Nanobody mutations against a Sediminispirochaeta Hpt protein

The target is an Hpt protein from Sediminispirochaeta, or possibly one domain of it. Its site is mostly helical, with hydrophobic side chains bordered by polar and basic ones, and takes in a little loop. Every structure and reported effect comes from a prediction model, and none is measured.

Target sequence: MRCMETIIHFDAAESALRLDRETLLMLLDAFFSTREDYIKPIKGAIESRDAEALRSEAHRLKGAANNLRVTKIGTLAQTLEKSSSDADPSLLLSTLEQIEVSFSAGEKELSVLKSEV

Starting nanobody: EVQLVESGGGVVQPGGSLRLSCAASGSTRDSLFAAWYRQAPGKQRELVALIFGDNFTMSADSVKGRFTISRVNAKDTVYLQMNSLRPEDTALYYCYMIIDRDNSDRAYWGQGTLVTVSS

A model of the two together, with the target as the first chain:
Amino acid sequence: MRCMETIIHFDAAESALRLDRETLLMLLDAFFSTREDYIKPIKGAIESRDAEALRSEAHRLKGAANNLRVTKIGTLAQTLEKSSSDADPSLLLSTLEQIEVSFSAGEKELSVLKSEV
Amino acid sequence: EVQLVESGGGVVQPGGSLRLSCAASGSTRDSLFAAWYRQAPGKQRELVALIFGDNFTMSADSVKGRFTISRVNAKDTVYLQMNSLRPEDTALYYCYMIIDRDNSDRAYWGQGTLVTVSS
């Protein structure tokens, strides 16, 4: 049996953003449905060994995720943001894979949150 | 200390336009979440529009198509373009931002800028 890690800290996000439930769900939906706008530039930066682009794109993801209290993704993005300029690309891609898994888990959580009244 | 300074309010006739601006002073960090709220006399403060990140925006149904929230290269500045103004848009307009400081977000309110729409 696997312990399920919470991806979306919904009550914390609701308090921090001062949004009602419906508005927060729409914002979260926009974040998760546009995941490729974060993932593709990060992957490209790793594959091209562009350390400045990686830092910039990871910073952008970290900020968005933390603001929405999607803190697992924020922590993983910070790892990429703080990586050294000569870090092993295979380790960076492994971190990106964990980000993708976390996006997928969060999308499942969001589907459940949307079905609740 | 971060302070939000709104400007651009005033008196305008129905059908007119105003552009509100909100600048965060004392901060070099970008705000990812920003919003405009308004409060008419005797009413509760209500969301008008929000912007998240680079390009996600939402507007309340009552202002959809007339008001546009934006930010441009100015990382600490947010705008509300208000077109086709109506008397019911009369309110104090407040800027709200969440600004990340040392891995700890803090929320800030401006003091408000008054918009009066009257003939």

Numbering is sequential along each chain, not by an antibody scheme. Mutations are always in the binder, and each variant is built on and compared with the incumbent, the best design so far.

Variant 1. Swapped into the starting design, F52L is predicted to impair binding severely. F52, in CDR2, lies against target L27, A64, N67 and L68, and with leucine the model finds no reliable pose. This largely hydrophobic patch may need the broad face of a ring. The mutation is dropped.

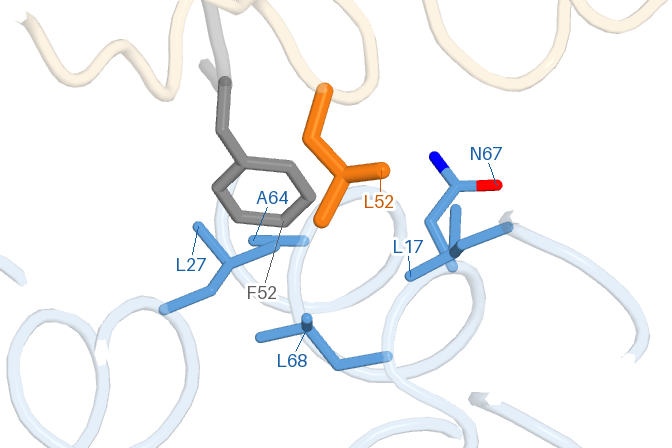
F52L near target L17, L27, A64, N67 and L68, with the old side chain gray, the new one orange and the target's residues blue. These views use one predicted model apiece and draw its polar contacts as dashes; some don't hold up in repeat predictions, and the text doesn't count them.

Variant 2. What F33I, F52M and M58Y do together is reduce predicted binding. The pose shifts. In CDR1, I33 keeps target L17 but loses L19 and L27, while M52 gives up target L27 and A64 for L17. In CDR2, Y58 moves off target T23 toward L27 and A30. Losing aromatic rings may loosen the fit, but no single mutation can be blamed, and none is kept.

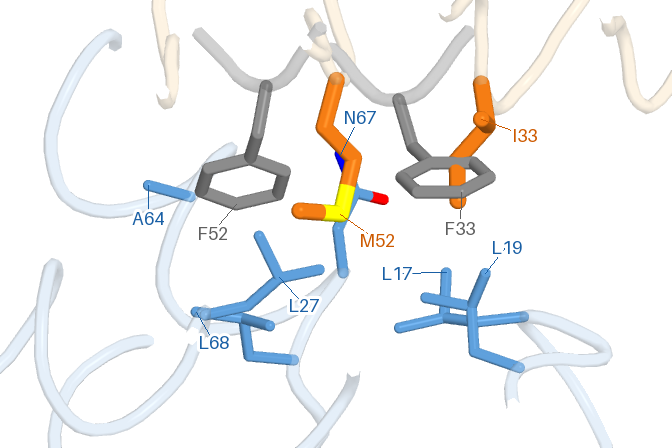
F52M and F33I near target L17, L19, L27, A64, N67 and L68.

Variant 3. Predicted binding after F56Y, Y96Q and I98L: reduced. In a shifted pose, CDR2 residue 56 leaves target L27 for S33 and T34, keeping A30. In CDR3, Y96 hydrogen-bonds to the target's A16 backbone and rests on L17 and R18, whereas glutamine only grazes L17. Residue 98 moves from target A16 and L17 to N67. The incumbent stays.

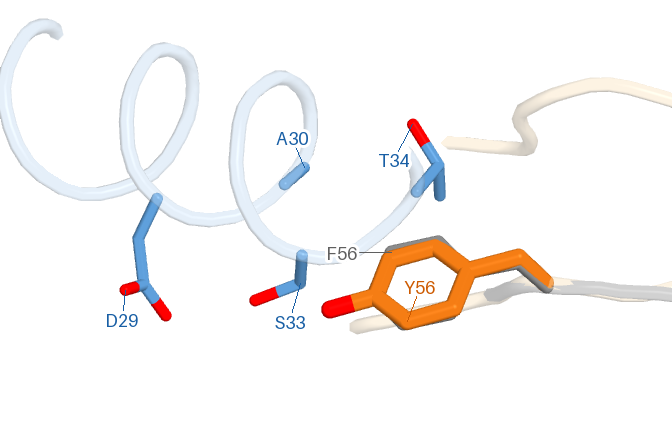
F56Y near target D29, A30, S33 and T34, with the old binder laid onto the new pose.

Variant 4. Predicted affinity for F33Y, L50D and Y96M: badly compromised. No dependable pose emerges. The set adds a hydroxyl among the target leucines, puts a charge where CDR2 residue L50 meets target L19, and removes the hydrogen-bonding group of Y96. Any of these could be costly, and all are discarded.

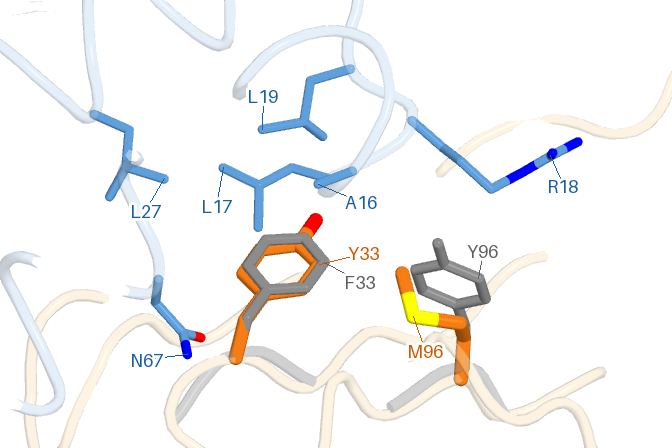
F33Y and Y96M near target A16, L17, R18, L19, L27 and N67, with the variant laid onto the earlier design's pose.

Variant 5. The L32F variant is predicted to bind better and becomes the incumbent. L32, in CDR1, touches target G63 and A64, and phenylalanine also reaches R60 and N67. Such small target residues leave room for a ring, though this does not establish that the added bulk causes the gain.

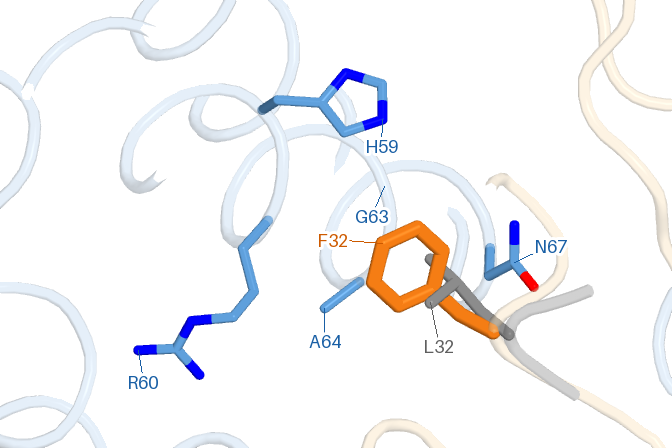
L32F near target H59, R60, G63, A64 and N67.

Variant 6. Modeled here is M58Y alone, and it appears to impair binding. Tyrosine sits on target T23 and M26 just as methionine does, and binder D54 gains a salt bridge to target R60. The contacts do not explain the loss. M58 stays.

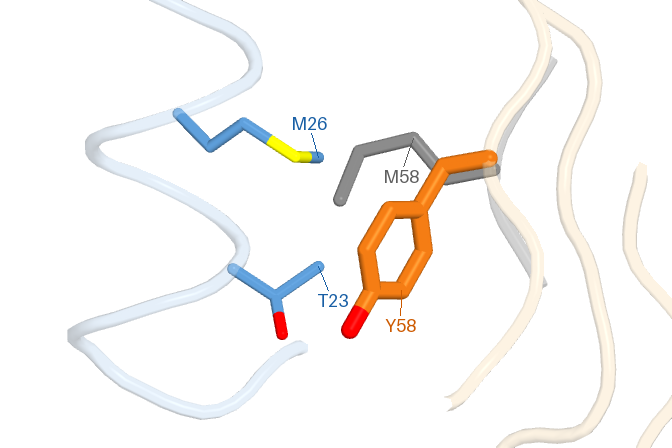
M58Y near target T23 and M26.

Variant 7. Swapped into the incumbent, F52M is predicted to impair binding sharply. Methionine keeps target L27 and L68 but misses A64. Binder F32 also loses target R60, and the F33 backbone loses a hydrogen bond to target N67. The rigid ring may help seat CDR1 as well as fill its own patch, and it stays.

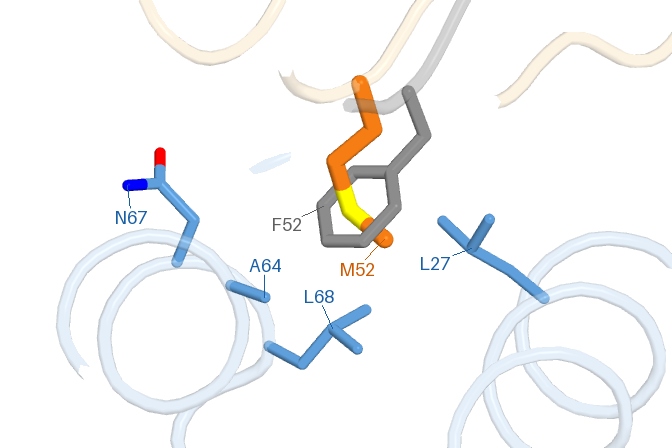
F52M near target L27, A64, N67 and L68.

Variant 8. What F52M, M58Y and I98F do is greatly reduce predicted binding. The model cannot place the binder reliably. The first two are each unfavorable alone, so little is learned about enlarging I98, which lies on target A16, L17 and N67. Nothing carries forward.

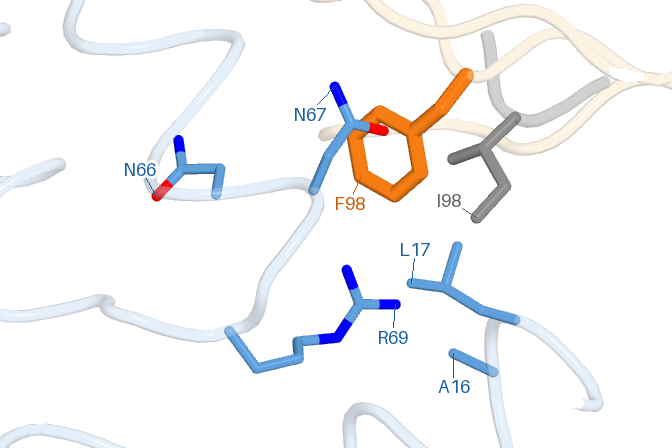
I98F near target A16, L17, N66, N67 and R69.

Variant 9. Predicted binding after D105S: much reduced. D105, in CDR3, hydrogen-bonds to target N67 and forms a salt bridge with R69. Serine keeps the hydrogen bond but loses the bridge, and the pose shifts, taking binder F32 off target R60 and G63. The charge pair probably helps fix the binder's orientation. D105 stays.

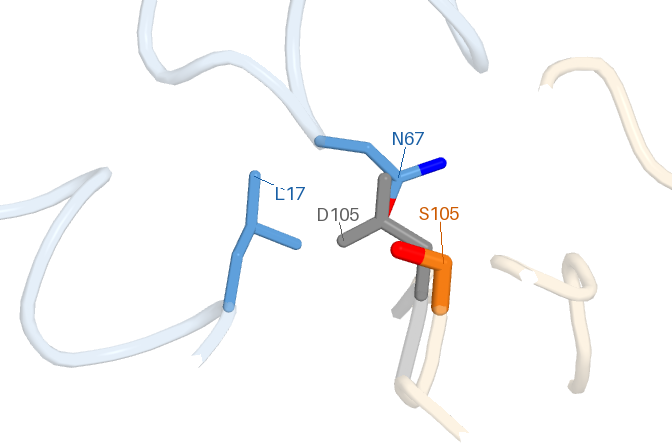
D105S near target L17 and N67, with the old binder laid onto the new pose.

Variant 10. Predicted affinity for I98F alone: compromised. Phenylalanine meets the same target residues as isoleucine, A16, L17 and N67. The ring may fit this space less well, although the contacts show no cause. I98 stays.

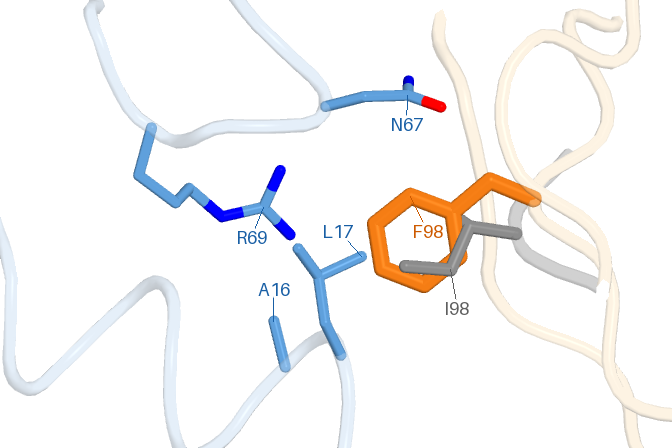
I98F near target A16, L17, N67 and R69.

Variant 11. The D100S variant is predicted to bind far worse and is dropped. D100, in CDR3, only brushes target K62, while serine makes a hydrogen bond to target N67. The contacts alone would suggest a gain. Perhaps the negative charge matters near this basic part of the target, or aspartate helps shape the loop.

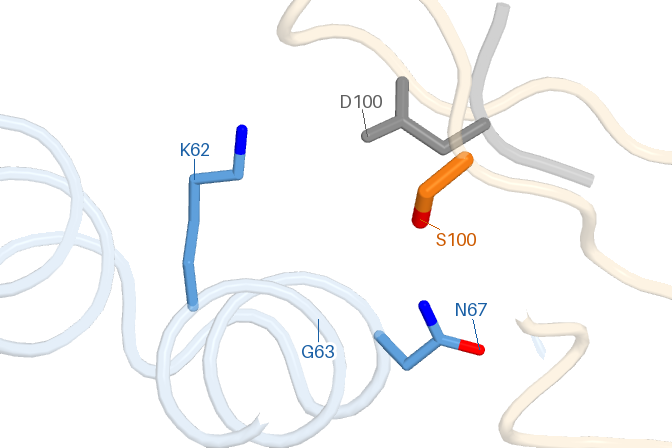
D100S near target K62, G63 and N67.

Variant 12. Modeled here are M58Y, N103D and R106E, which together appear to enhance binding. Y58 again lies on target T23 and M26. In CDR3, N103 only skims target K62, Q78 and K82, whereas aspartate hydrogen-bonds to Q78 and forms a salt bridge with K82. Residue 106 has no stable contact before or after. Since M58Y alone is unfavorable, a more acidic CDR3 is a plausible source of the gain, but neither acidic mutation is isolated. All three enter the incumbent.

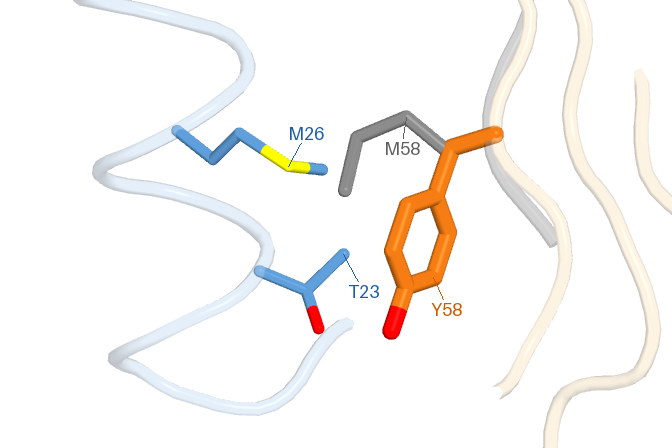
M58Y near target T23 and M26.

Variant 13. Swapped into this new incumbent, F52M is predicted to impair binding severely. Target A64 is again lost, and binder F33 comes off target L19 and L27 and loses its backbone hydrogen bond to N67. This strengthens the inference that F52 supports the neighboring ring. F52 stays.

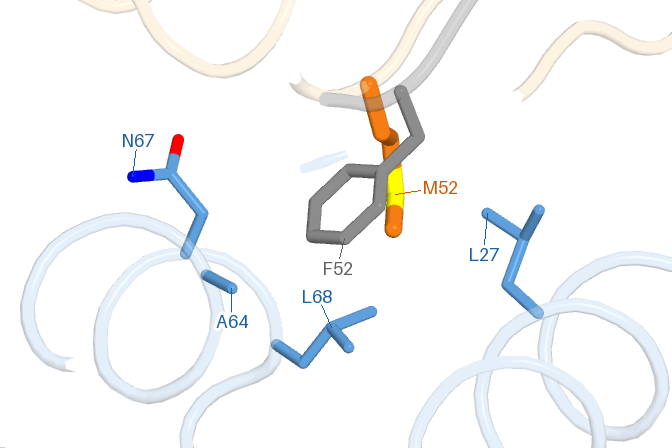
F52M near target L27, A64, N67 and L68.

Variant 14. What T57I, I98F and D105S do is cut predicted binding steeply. Residue 57, in CDR2, has no lasting target contact in either form. F98 spreads onto target A16 and R69, but S105 loses both the hydrogen bond to target N67 and the salt bridge to R69. The result agrees with the separate losses from I98F and D105S, and the set is dropped.

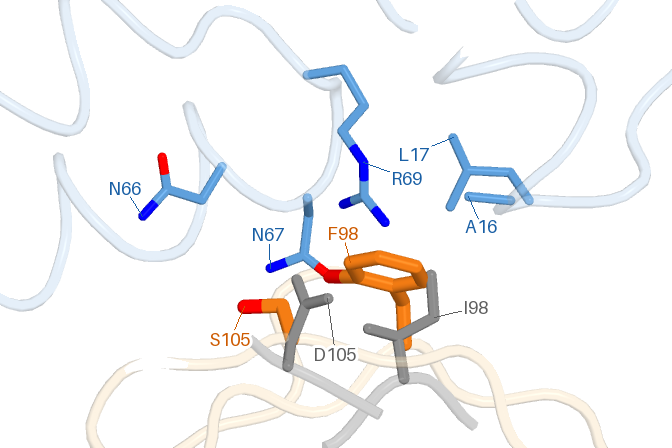
I98F and D105S near target A16, L17, N66, N67 and R69.

Variant 15. Predicted binding after F32N: improved. Asparagine keeps only target A64, giving up R60, G63 and N67, while binder D100 gains a hydrogen bond to target N67. A smaller polar residue may let CDR3 settle against the helix. Since both phenylalanine and asparagine improve on what precedes them, contact area at position 32 does not explain the outcomes. N32 joins the incumbent.

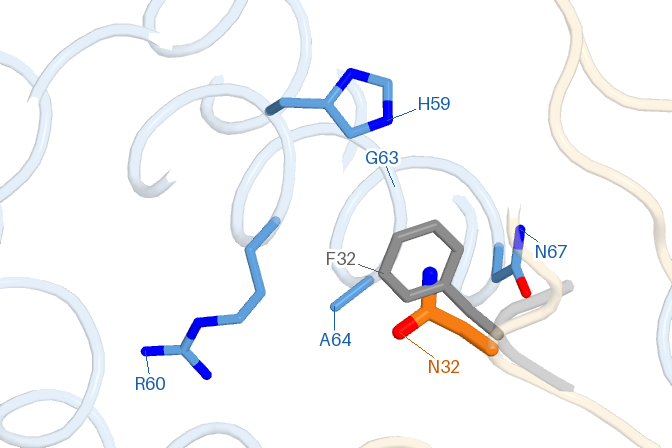
F32N near target H59, R60, G63, A64 and N67.

Variant 16. Predicted affinity for D30E, F33I and F52K: severely compromised. There is no credible pose. D30, in CDR1, has only a glancing contact with target H59, so suspicion falls on removing the rings and putting lysine's charge against target L27, A64 and L68. The effects cannot be separated, and none is kept.

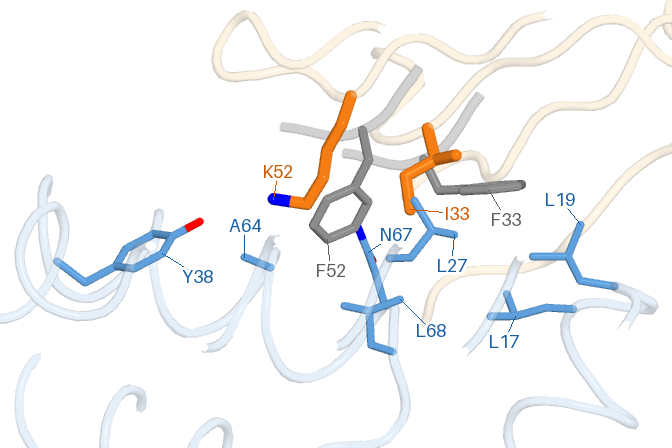
F33I and F52K near target L17, L19, L27, Y38, A64, N67 and L68.

Variant 17. The variant with F52M, I98F and D100S is predicted to bind far worse and is dropped. M52 makes only faint contact. F98 leaves target L17 for G63 and N66, and S100 trades the hydrogen bond to target N67 for contact with H59. In the framework, Y37 loses its hydrogen bond to the target's R18 backbone, and R45 comes close to that like-charged arginine. Each mutation is also unfavorable alone in an earlier design.

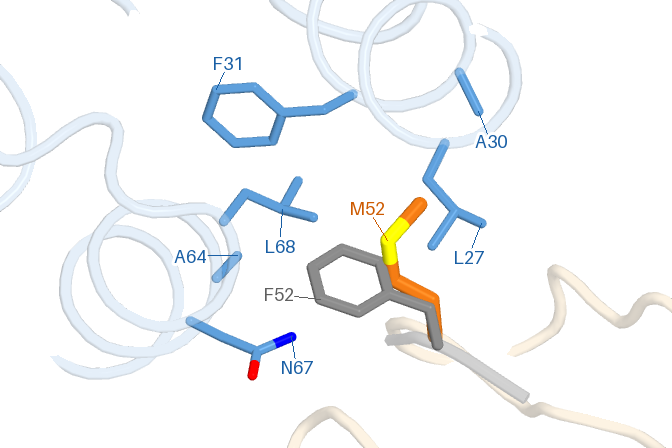
F52M near target L27, A30, F31, A64, N67 and L68.

Variant 18. Modeled here are D30S, F52M and D105S, and they appear to impair binding greatly. No trustworthy pose results. Losing the F52 ring and the D105 salt bridge to target R69 could account for this, so the effect of D30S remains unknown. The incumbent stays.

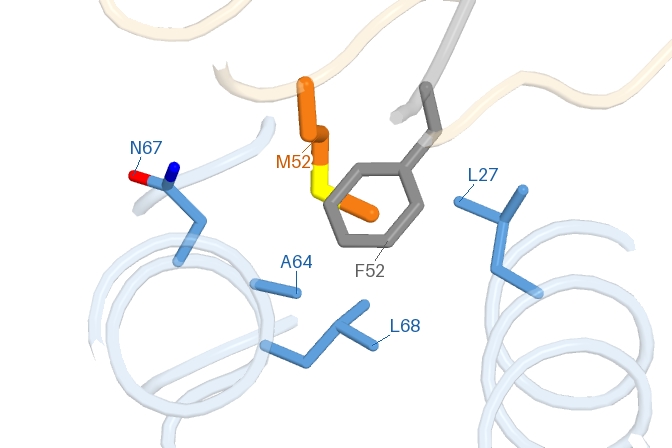
F52M near target L27, A64, N67 and L68.

The best design overall is variant 15, which differs from the start by L32N, M58Y, N103D and R106E. It is predicted to bind far better than the start, and its interface is modeled with confidence.

Final nanobody: EVQLVESGGGVVQPGGSLRLSCAASGSTRDSNFAAWYRQAPGKQRELVALIFGDNFTYSADSVKGRFTISRVNAKDTVYLQMNSLRPEDTALYYCYMIIDRDDSDEAYWGQGTLVTVSS

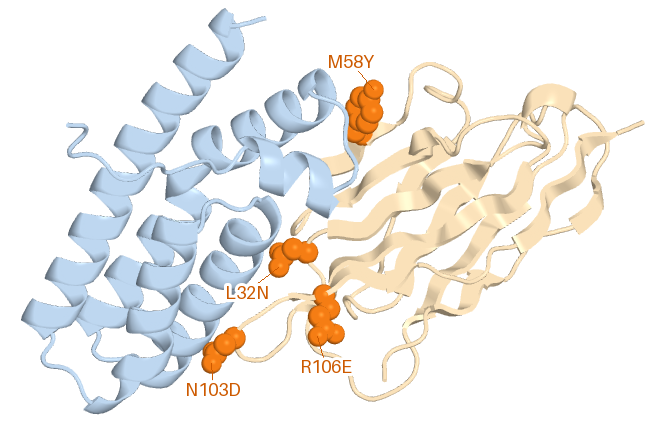
The whole final complex, with the target pale blue, the binder pale orange and the side chains that differ from the start as orange spheres.

Against this target, the predictions favor an aromatic core with acidic residues around it. The clearest preference is for phenylalanine at binder position 52, over target L27, A64 and L68. Beside it, binder F33 covers target L17, L19 and L27, F56 covers M26, L27 and A30, and L50 meets L19. Binder Y37 and Y96 hydrogen-bond to the target backbone from A16 to R18. These neighbors are worth preserving, though none is mutated alone.

In CDR3, the predictions favor isoleucine over phenylalanine at 98 and aspartate over serine at 100 and 105. Both aspartates hydrogen-bond to target N67, and D105 also pairs with target R69. D103, which retains its bond to target Q78 in the final model, is supported only as part of a set with E106 and Y58. At position 32, a small polar asparagine fares better than a ring. The changes to avoid are replacing F52 with leucine or methionine, putting a ring at 98, and removing the charge at 100 or 105. Added contacts alone are a poor guide to predicted binding.